# Antibody variants against a Paenibacillus nucleotidyltransferase domain protein

Let's begin with the surface our antibody covers: a largely helical patch, with a few loop residues, on a nucleotidyltransferase domain-containing protein from Paenibacillus. Charged side chains lie here among histidines, a proline and aromatic rings.

Here is the target: MRSSEISNLNFLVEKEKLALAEVLHRIEGPFKVREAILFGSKARGDFEQESDIDLLVLTELEDHPENRHYLSDMLFDVNPCYEPPISVTYFNKDDWDSGKVLPTFKSNVLKDGVQVVF

And here is the starting Fv: VH: QITLKESGPTLVKPTQTLTLTCTFSGFSMKTSRVEVSWIRQPPGKALEWLALIFFNGNTGNNPSLKSRLTVTKDTSKNQVVLTMTNMDPVDTATYYCARSKTFLSFAYWGQGTLVTVSS VL: DIQMTQSPSSLSTSVGDRVTITCRASQGISIYVAWYQQKPGKAPKLLIYEAKTLQSGVASRFSGSGSGTDFTFTISSLQPEDVATYFCQQMYRGSATFGQGTKLEIK

Predicted structure:
């Protein structure tokens, strides 16, 4: 899986790069983000113009309603300012590494994903 | 109307532990899902960010002070508490609590409390 | 640790003049800078965040610009009530560092 700084993500336009940076800025601290990965059609290069930006974050958090509500509210505020919308999925990093995640999802992300340096 | 107010001792002896309480109104950390920070300013000097606590209980610390700082919250009382160990005369400062507009942009401040550390 | 170097350290100018204060980050911080005004005995007041976004209730004569490492704060026409110390602050990636301040006075 290759790594790239946001500025070098050539499959995103500038507005999309700004949206990604803003999302990461808002969640890095509260979620203690350890890794961020773009996946899905944008990362594969088989996207349509209006395809979502699919972002996976690996965190130090356990899943909790407060964190899901924060994420939902933050994306509601950010997404109208940027198009296409960003979808965010998060997992605990140790759960990800230990295989407590659906194997086919993890396999597809590792195959097609782009690690974001932010 | 969002307000924050710092309370605690104004005089502390060297080696003692400082405990400051930030009491706020006009928002709840649980429902607003925001962080509260502690920031200090020695007389005539620059501001120094100390620590924060997020709505979910996660904390961040200034790396140079991390071993001395603890931040906790009591959401039922709308309070955030700073504990700073092993106080020294160089720690004499006005201590503020603050809430952000966006992450780490401090839009709402308490009036501050001067803490003097001397024997 | 990200250091913020602010220039000048003090400035004396006339009402109506354009004021420019600069801040340099020790590494790239994208747009993640804020600017504050502080009057003696008072808490800082947020003027600008994310390099150029004006905080609600702040006069339009205040502005900010820059990205990466070099940032500029401008008062387009200095008013008597603008006498204060001004600080930049980086807000990048989970830490905050303040510049040393610029003391602004009127001749």
């Amino acid at each position: 899986m290759r790594s790239s700084e946001i500025s070098n993500l050539n499959f995103l336009v500038e507005k999309e790069k700004l949206a990604l940076a803003e999302v990461l800025h808002r969640i890095e601290g509260p979620f203690k983000v350890r890794e961020a990965i773009l996946f899905g059609s944008k990362a594969r290069g088989d996207f349509e113009q209006e395809s979502d930006i699919d972002l996976l974050v690996l965190t130090e958090l356990e899943d909790h309603p407060e964190n899901r509500h924060y994420l939902s509210d933050m994306l509601f505020d950010v997404n109208p300012c940027y198009e296409p919308p960003i979808s965010v999925t998060y997992f605990n990093k140790d759960d990800w590494d230990s295989g407590k995640v659906l194997p086919t999802f993890k396999s597809n992300v590792l195959k097609d994903g782009v690690q974001v340096v932010f | 109307q969002i307000t924050l107010k710092e309370s605690g001792p104004t005089l502390v002896k060297p080696t003692q532990t400082l405990t400051l309480t930030c009491t706020f109104s006009g928002f709840s950390m649980k429902t607003s899902r925001v962080e509260v920070s502690w920031i200090r300013q020695p007389p005539g000097k620059a501001l120094e960010w100390l620590a924060l606590i997020f709505f979910n209980g996660n904390t961040g610390n200034n790396p140079s002070l991390k071993s001395r700082l603890t931040v906790t919250k009591d959401t039922s009382k709308n309070q955030v508490v700073l504990t700073m160990t092993n106080m020294d005369p160089v720690d004499t400062a006005t201590y503020y609590c603050a809430r952000s507009k966006t992450f780490l942009s401090f839009a709402y401040w308490g009036q501050g409390t001067l803490v003097t550390v001397s024997s | 640790d990200i250091q913020m170097t602010q220039s000048p350290s003090s400035l004396s100018t006339s009402v109506g003049d354009r004021v420019t204060i600069t801040c340099r980050a020790s590494q790239g911080i994208s747009i993640y800078v804020a600017w504050y005004q502080q009057k003696p005995g008072k808490a800082p007041k947020l003027l600008i965040y994310e390099a150029k976004t004006l905080q609600s209730g702040v006069a339009s004569r205040f502005s900010g610009s820059g990205s990466g490492t070099d940032f500029t704060f401008t008062i387009s026409s200095l008013q008597p009530e603008d006498v204060a110390t001004y600080f930049c602050q980086q807000m990048y990636r989970g830490s905050a560092t303040f510049g040393q301040g610029t003391k602004l006075e009127i001749k």

Binder residues carry HC for heavy chain or LC for light chain, numbered sequentially along each; residues without a prefix belong to the target. Every structure and outcome we discuss is a computed prediction, plausible but untested by experiment. We compare each variant with the parent, the best design so far.

## HC Asn56Asp

In CDR-H2, HC Asn56 hydrogen-bonds to the target's Asn67 and Pro30 backbone. Once aspartate is introduced, the antibody is predicted to bind far more weakly. No reliable pose emerges, but aspartate lacks the amide's hydrogen-bond donor, which this site probably needs. We keep asparagine.

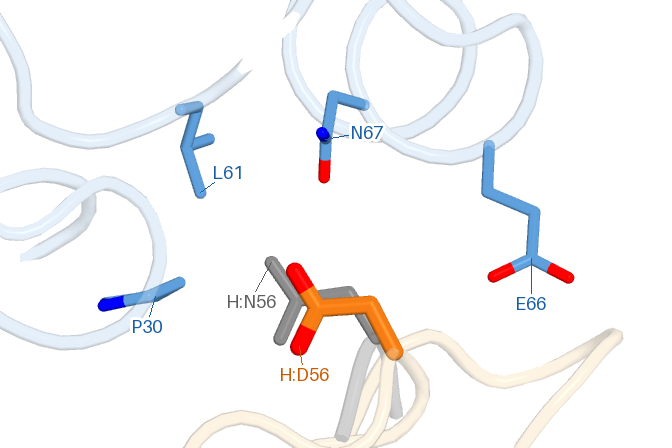
HC Asn56Asp is overlaid on the parent's pose, with the old side chain gray, the new one orange, and target residues, including Pro30 and Asn67, blue. Each close-up shows one of several predicted models, with close polar atoms joined by dashes; some don't hold up in repeat predictions, and the text doesn't count them.

## HC Asn58Arg/Thr59Tyr

Nearby, HC Asn58 hydrogen-bonds to the Pro30 backbone and rests against Lys32, which HC Thr59 only grazes. Consider arginine and tyrosine here, which worsen predicted binding sharply. The complex cannot be placed with confidence. Added bulk or repulsion from Lys32 could be responsible, and neither mutation is kept.

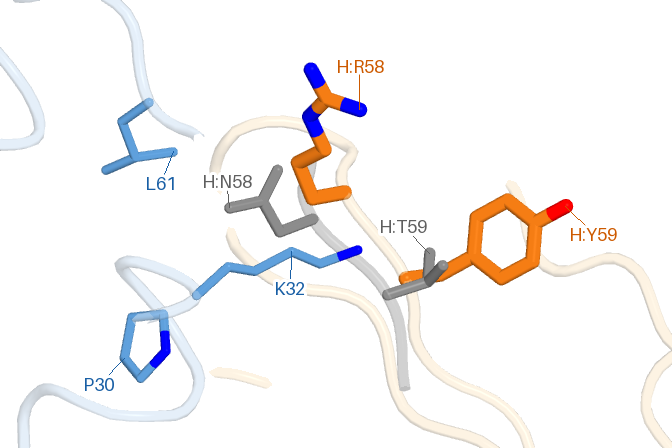
HC Asn58Arg/Thr59Tyr is overlaid on the parent's pose beside target Pro30, Lys32 and Leu61.

## HC Asn58Val

Now HC Asn58 alone changes, giving up the amide that bonds to Pro30. For the valine variant, the modelled interface binds better, and this becomes the parent. Valine lies against Pro30 and Lys32, while HC Arg33 loses contact with His69. A compact nonpolar group probably suits the proline ring and lysine's carbon chain.

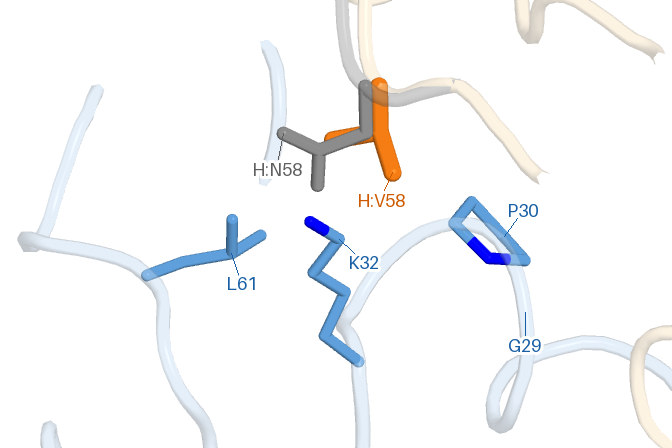
HC Asn58Val is shown with target Gly29, Pro30, Lys32 and Leu61.

## LC Met91Ile/Arg93Leu

In CDR-L3, LC Met91 brushes His25. LC Arg93 leans on Glu28 and Phe118, forming a salt bridge with the former and a hydrogen bond to the latter's backbone. Once isoleucine and leucine are introduced, we expect a much weaker binder, so the parent stays. The pose is uncertain; leucine cannot supply those polar bonds, though isoleucine may share the blame.

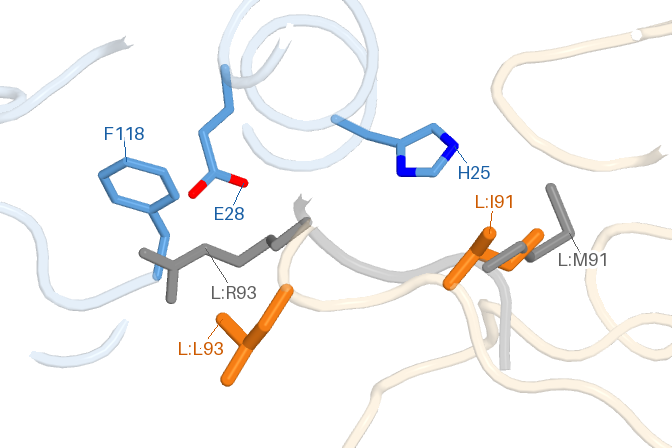
LC Met91Ile/Arg93Leu is overlaid on the parent's pose near target His25, Glu28 and Phe118.

## HC Arg33Trp

In CDR-H1, HC Arg33 touches Tyr70 and pairs its charge with Asp73. Consider tryptophan, which improves predicted binding and is carried forward. Its rings spread across Glu66, His69, Tyr70 and Asp73, with a hydrogen bond to Asp73. HC Lys30 also gains a salt bridge to Glu66. Broad coverage of this helix, with a donor retained, seems to outweigh the lost charge pair.

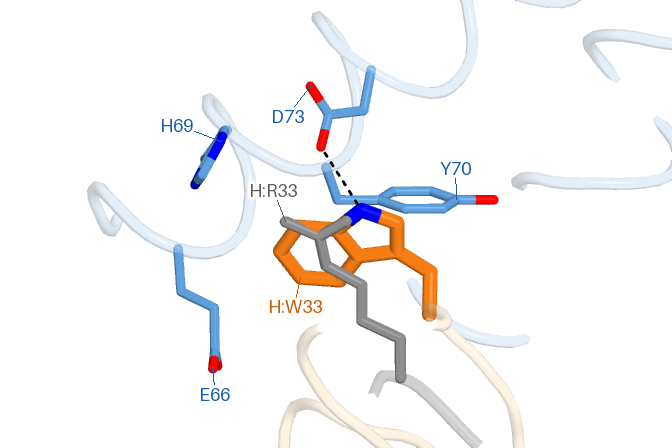
HC Arg33Trp is shown with target Glu66, His69, Tyr70 and Asp73.

## HC Phe55Trp

Back in CDR-H2, HC Phe55 sits against Pro30, Glu66 and Tyr70. For the tryptophan variant, the computed interface binds better, giving us a new parent. Tryptophan meets Pro30 and Tyr70 and gains no partners, so the contacts alone don't explain the result. Perhaps the larger ring system fills the space more snugly.

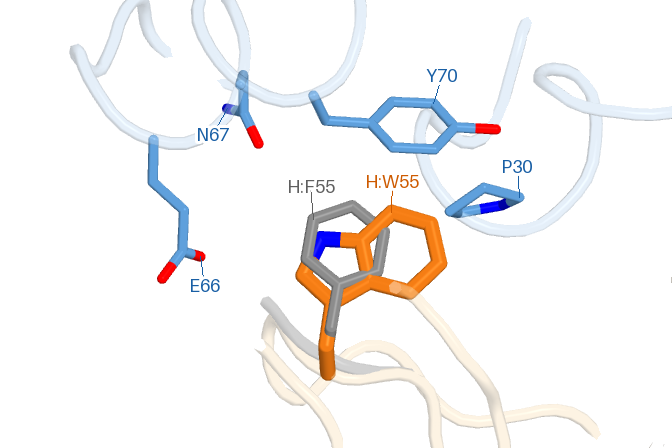
HC Phe55Trp appears among target Pro30, Glu66, Asn67 and Tyr70.

## LC Tyr92Lys

LC Tyr92, in CDR-L3, has no consistent partner on the target. Once lysine is introduced, predicted binding is neither appreciably tighter nor weaker. Lysine just skims His25 and Phe118, suggesting a peripheral position. We keep tyrosine.

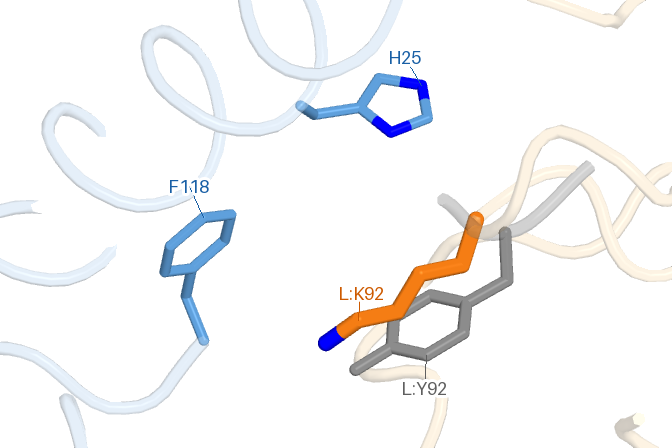
LC Tyr92Lys is shown near target His25 and Phe118.

## LC Arg93Glu

We return to LC Arg93, with its bonds to Glu28 and the Phe118 backbone. Consider glutamate, which is expected to worsen binding greatly. There is no dependable pose, but an acid would probably repel Glu28 and could not donate the hydrogen bond. Arginine stays.

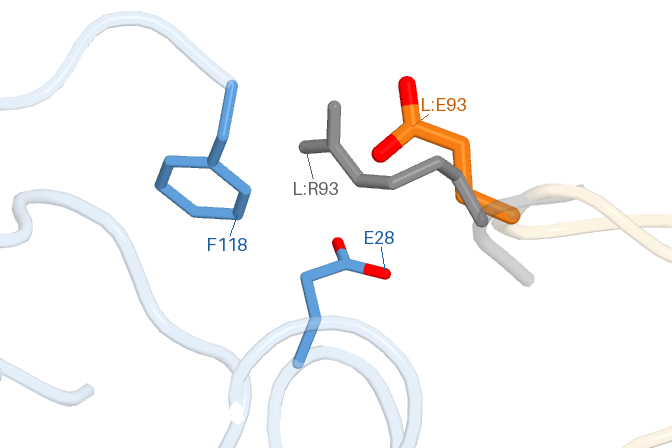
LC Arg93Glu is overlaid on the parent's pose beside target Glu28 and Phe118.

## HC Trp33Gly

HC Trp33 covers the helix face from Glu66 to Asp73. For the glycine variant, the modelled interface binds far worse. Glycine scarcely reaches Tyr70, and although HC Ser32 now meets that ring, it apparently cannot replace the lost surface and hydrogen bond. We retain tryptophan.

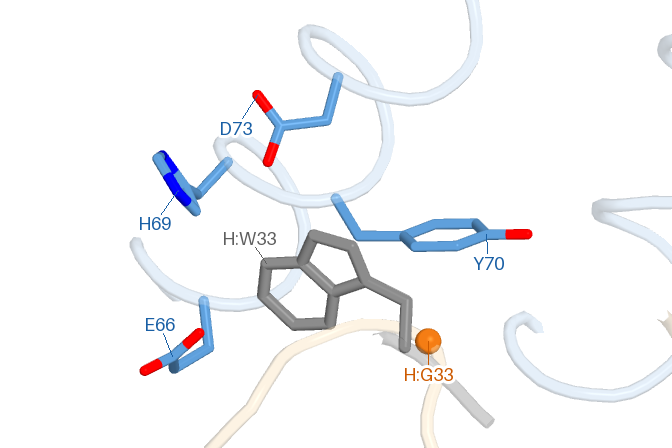
HC Trp33Gly appears with target Glu66, His69, Tyr70 and Asp73.

## LC Tyr32Thr

In the parent's CDR-L1, LC Tyr32 hydrogen-bonds to Glu22 and rests on His25. Once threonine is introduced, the prediction is a weaker binder. Only a glancing contact with His25 remains, probably because threonine is too short to span both partners. The parent stands.

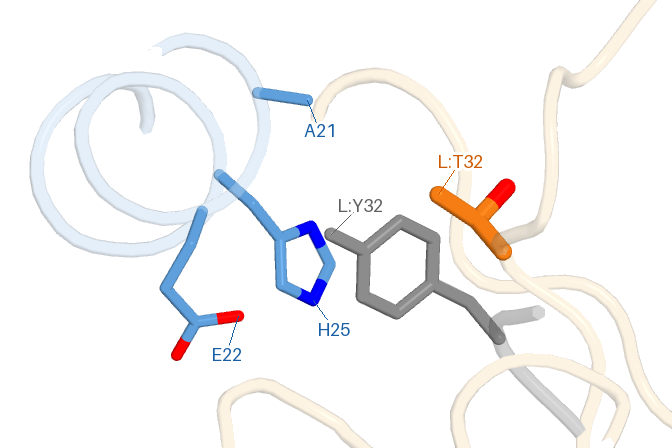
LC Tyr32Thr is shown beside target Ala21, Glu22 and His25.

## HC Phe54Gly

HC Phe54, in CDR-H2, lies over Gly29 and Pro30. Consider glycine, which severely worsens computed binding and leaves the pose unresolved. The target's own glycine likely lets a flat ring approach the helix closely, and removing the ring forfeits that fit. Phenylalanine remains.

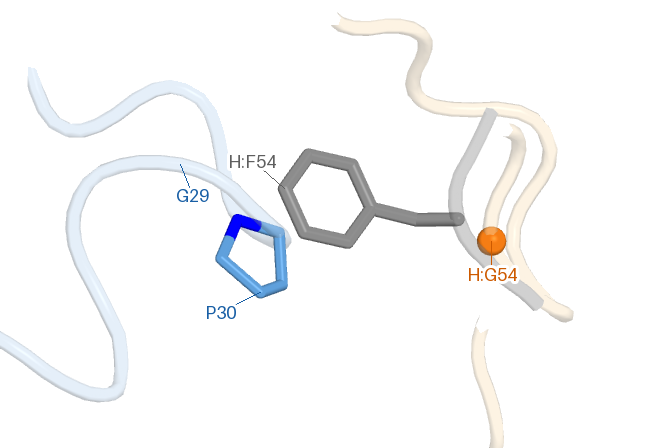
HC Phe54Gly is shown with target Gly29 and Pro30.

## HC Trp33Arg/Val58Phe

Here we change both HC Trp33, on the helix bearing Tyr70, and HC Val58, against Pro30 and Lys32. For this variant, the interface is predicted to bind much worse, and we keep the parent.

Arginine touches Tyr70 and restores the Asp73 salt bridge. Phenylalanine reaches Pro30, Phe31, Lys32, Glu60 and Leu61, while the HC Thr59 backbone hydrogen-bonds to Lys32. Losing tryptophan probably hurts; phenylalanine's own effect isn't isolated, but its wider reach doesn't rescue the pair.

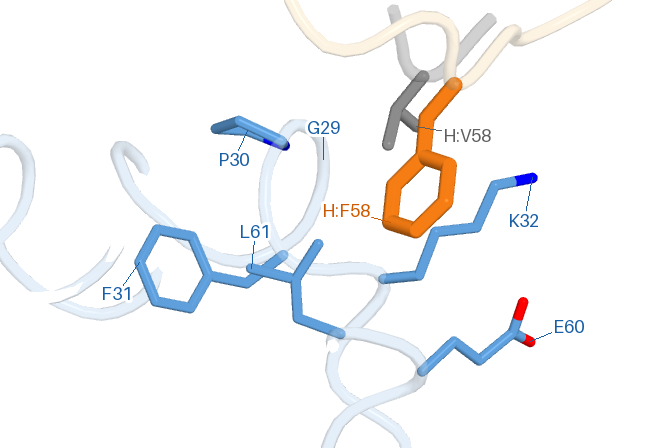
HC Val58Phe is shown with target residues including Pro30, Phe31, Lys32, Glu60 and Leu61.

## HC Thr102Ser/Leu104Thr

In CDR-H3, neither HC Thr102 nor HC Leu104 holds a lasting contact with the target. Once serine and threonine are introduced, the antibody is predicted to bind more tightly, and both pass into the parent.

HC Ser102 now touches Arg26, and the HC Phe103 backbone hydrogen-bonds to His25, while HC Thr104 remains unengaged. Smaller side chains may let the loop settle against the helix, though we can't credit either mutation alone.

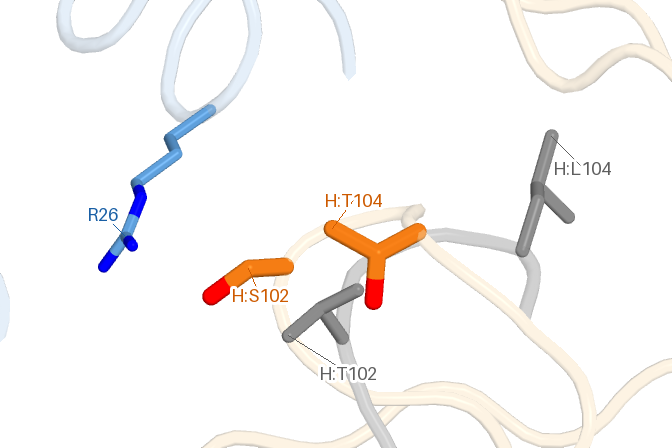
HC Thr102Ser/Leu104Thr is shown near target Arg26, with the earlier binder overlaid on the new pose.

## HC Trp33Gly/Val58Tyr

Again we take HC Trp33, with its helix contacts and bond to Asp73, and HC Val58, beside Pro30 and Lys32. Consider glycine and tyrosine, which together make predicted binding far worse, with no trustworthy pose. Glycine was already very costly alone and may be explanation enough; tyrosine's share is unknown. Neither is kept.

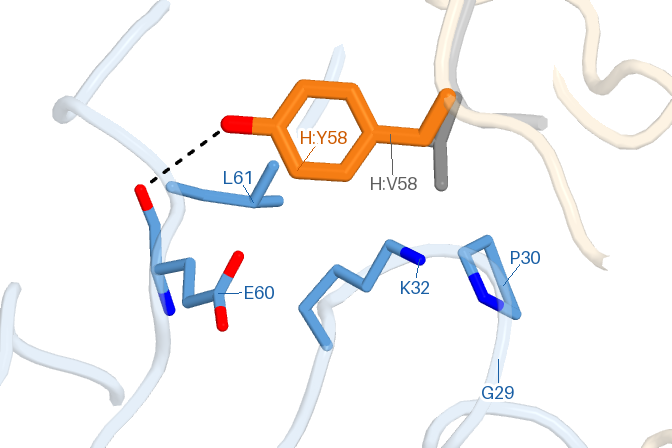
HC Val58Tyr is shown with target residues including Pro30, Lys32, Glu60 and Leu61.

## LC Arg93Lys

LC Arg93 still links Glu28 and Phe118. For the lysine variant, the modelled interface binds about the same, so arginine stays. Lysine keeps the contact and backbone hydrogen bond with Phe118 but loses the Glu28 salt bridge. A positively charged donor may therefore matter more than that particular bridge.

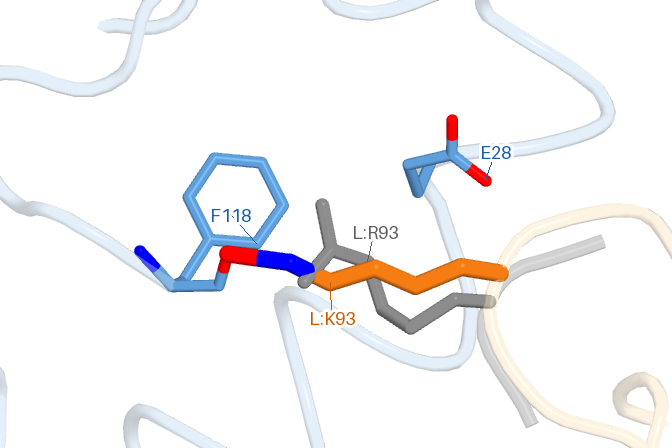
LC Arg93Lys appears beside target Glu28 and Phe118.

## HC Arg33Trp/Phe55Trp/Asn58Val/Thr102Ser/Leu104Thr

These mutations, with the LC unchanged, give the best design of the series, predicted to bind far better than the start.

Its sequence is: VH: QITLKESGPTLVKPTQTLTLTCTFSGFSMKTSWVEVSWIRQPPGKALEWLALIFWNGVTGNNPSLKSRLTVTKDTSKNQVVLTMTNMDPVDTATYYCARSKSFTSFAYWGQGTLVTVSS VL: DIQMTQSPSSLSTSVGDRVTITCRASQGISIYVAWYQQKPGKAPKLLIYEAKTLQSGVASRFSGSGSGTDFTFTISSLQPEDVATYFCQQMYRGSATFGQGTKLEIK

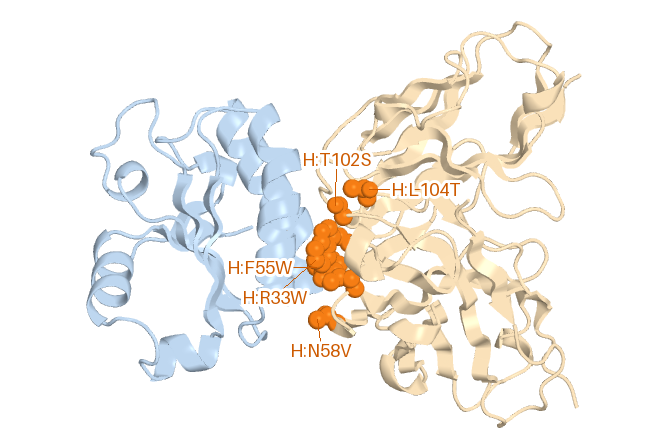
The whole final complex shows the target in pale blue and the binder in pale orange, with side chains that differ from the start as orange spheres.

So what does this target want? The predictions favor aromatic rings on its helices: tryptophan at HC 33, covering Tyr70 and its neighbors while bonding to Asp73, tryptophan at HC 55 between Pro30 and Tyr70, and phenylalanine at HC 54 over Gly29 and Pro30. Beside these, they favor an amide at HC 56 and a compact nonpolar residue at HC 58. In CDR-H3, they prefer small polar residues at HC 102 and HC 104, taken as a pair.

On the LC, they favor tyrosine's reach at position 32 and a long, positive donor, arginine or lysine, at 93. They warn against acids at HC 56 or LC 93, against stripping the rings from HC 33, HC 54 or LC 32, and against judging a variant by how widely one side chain touches the target.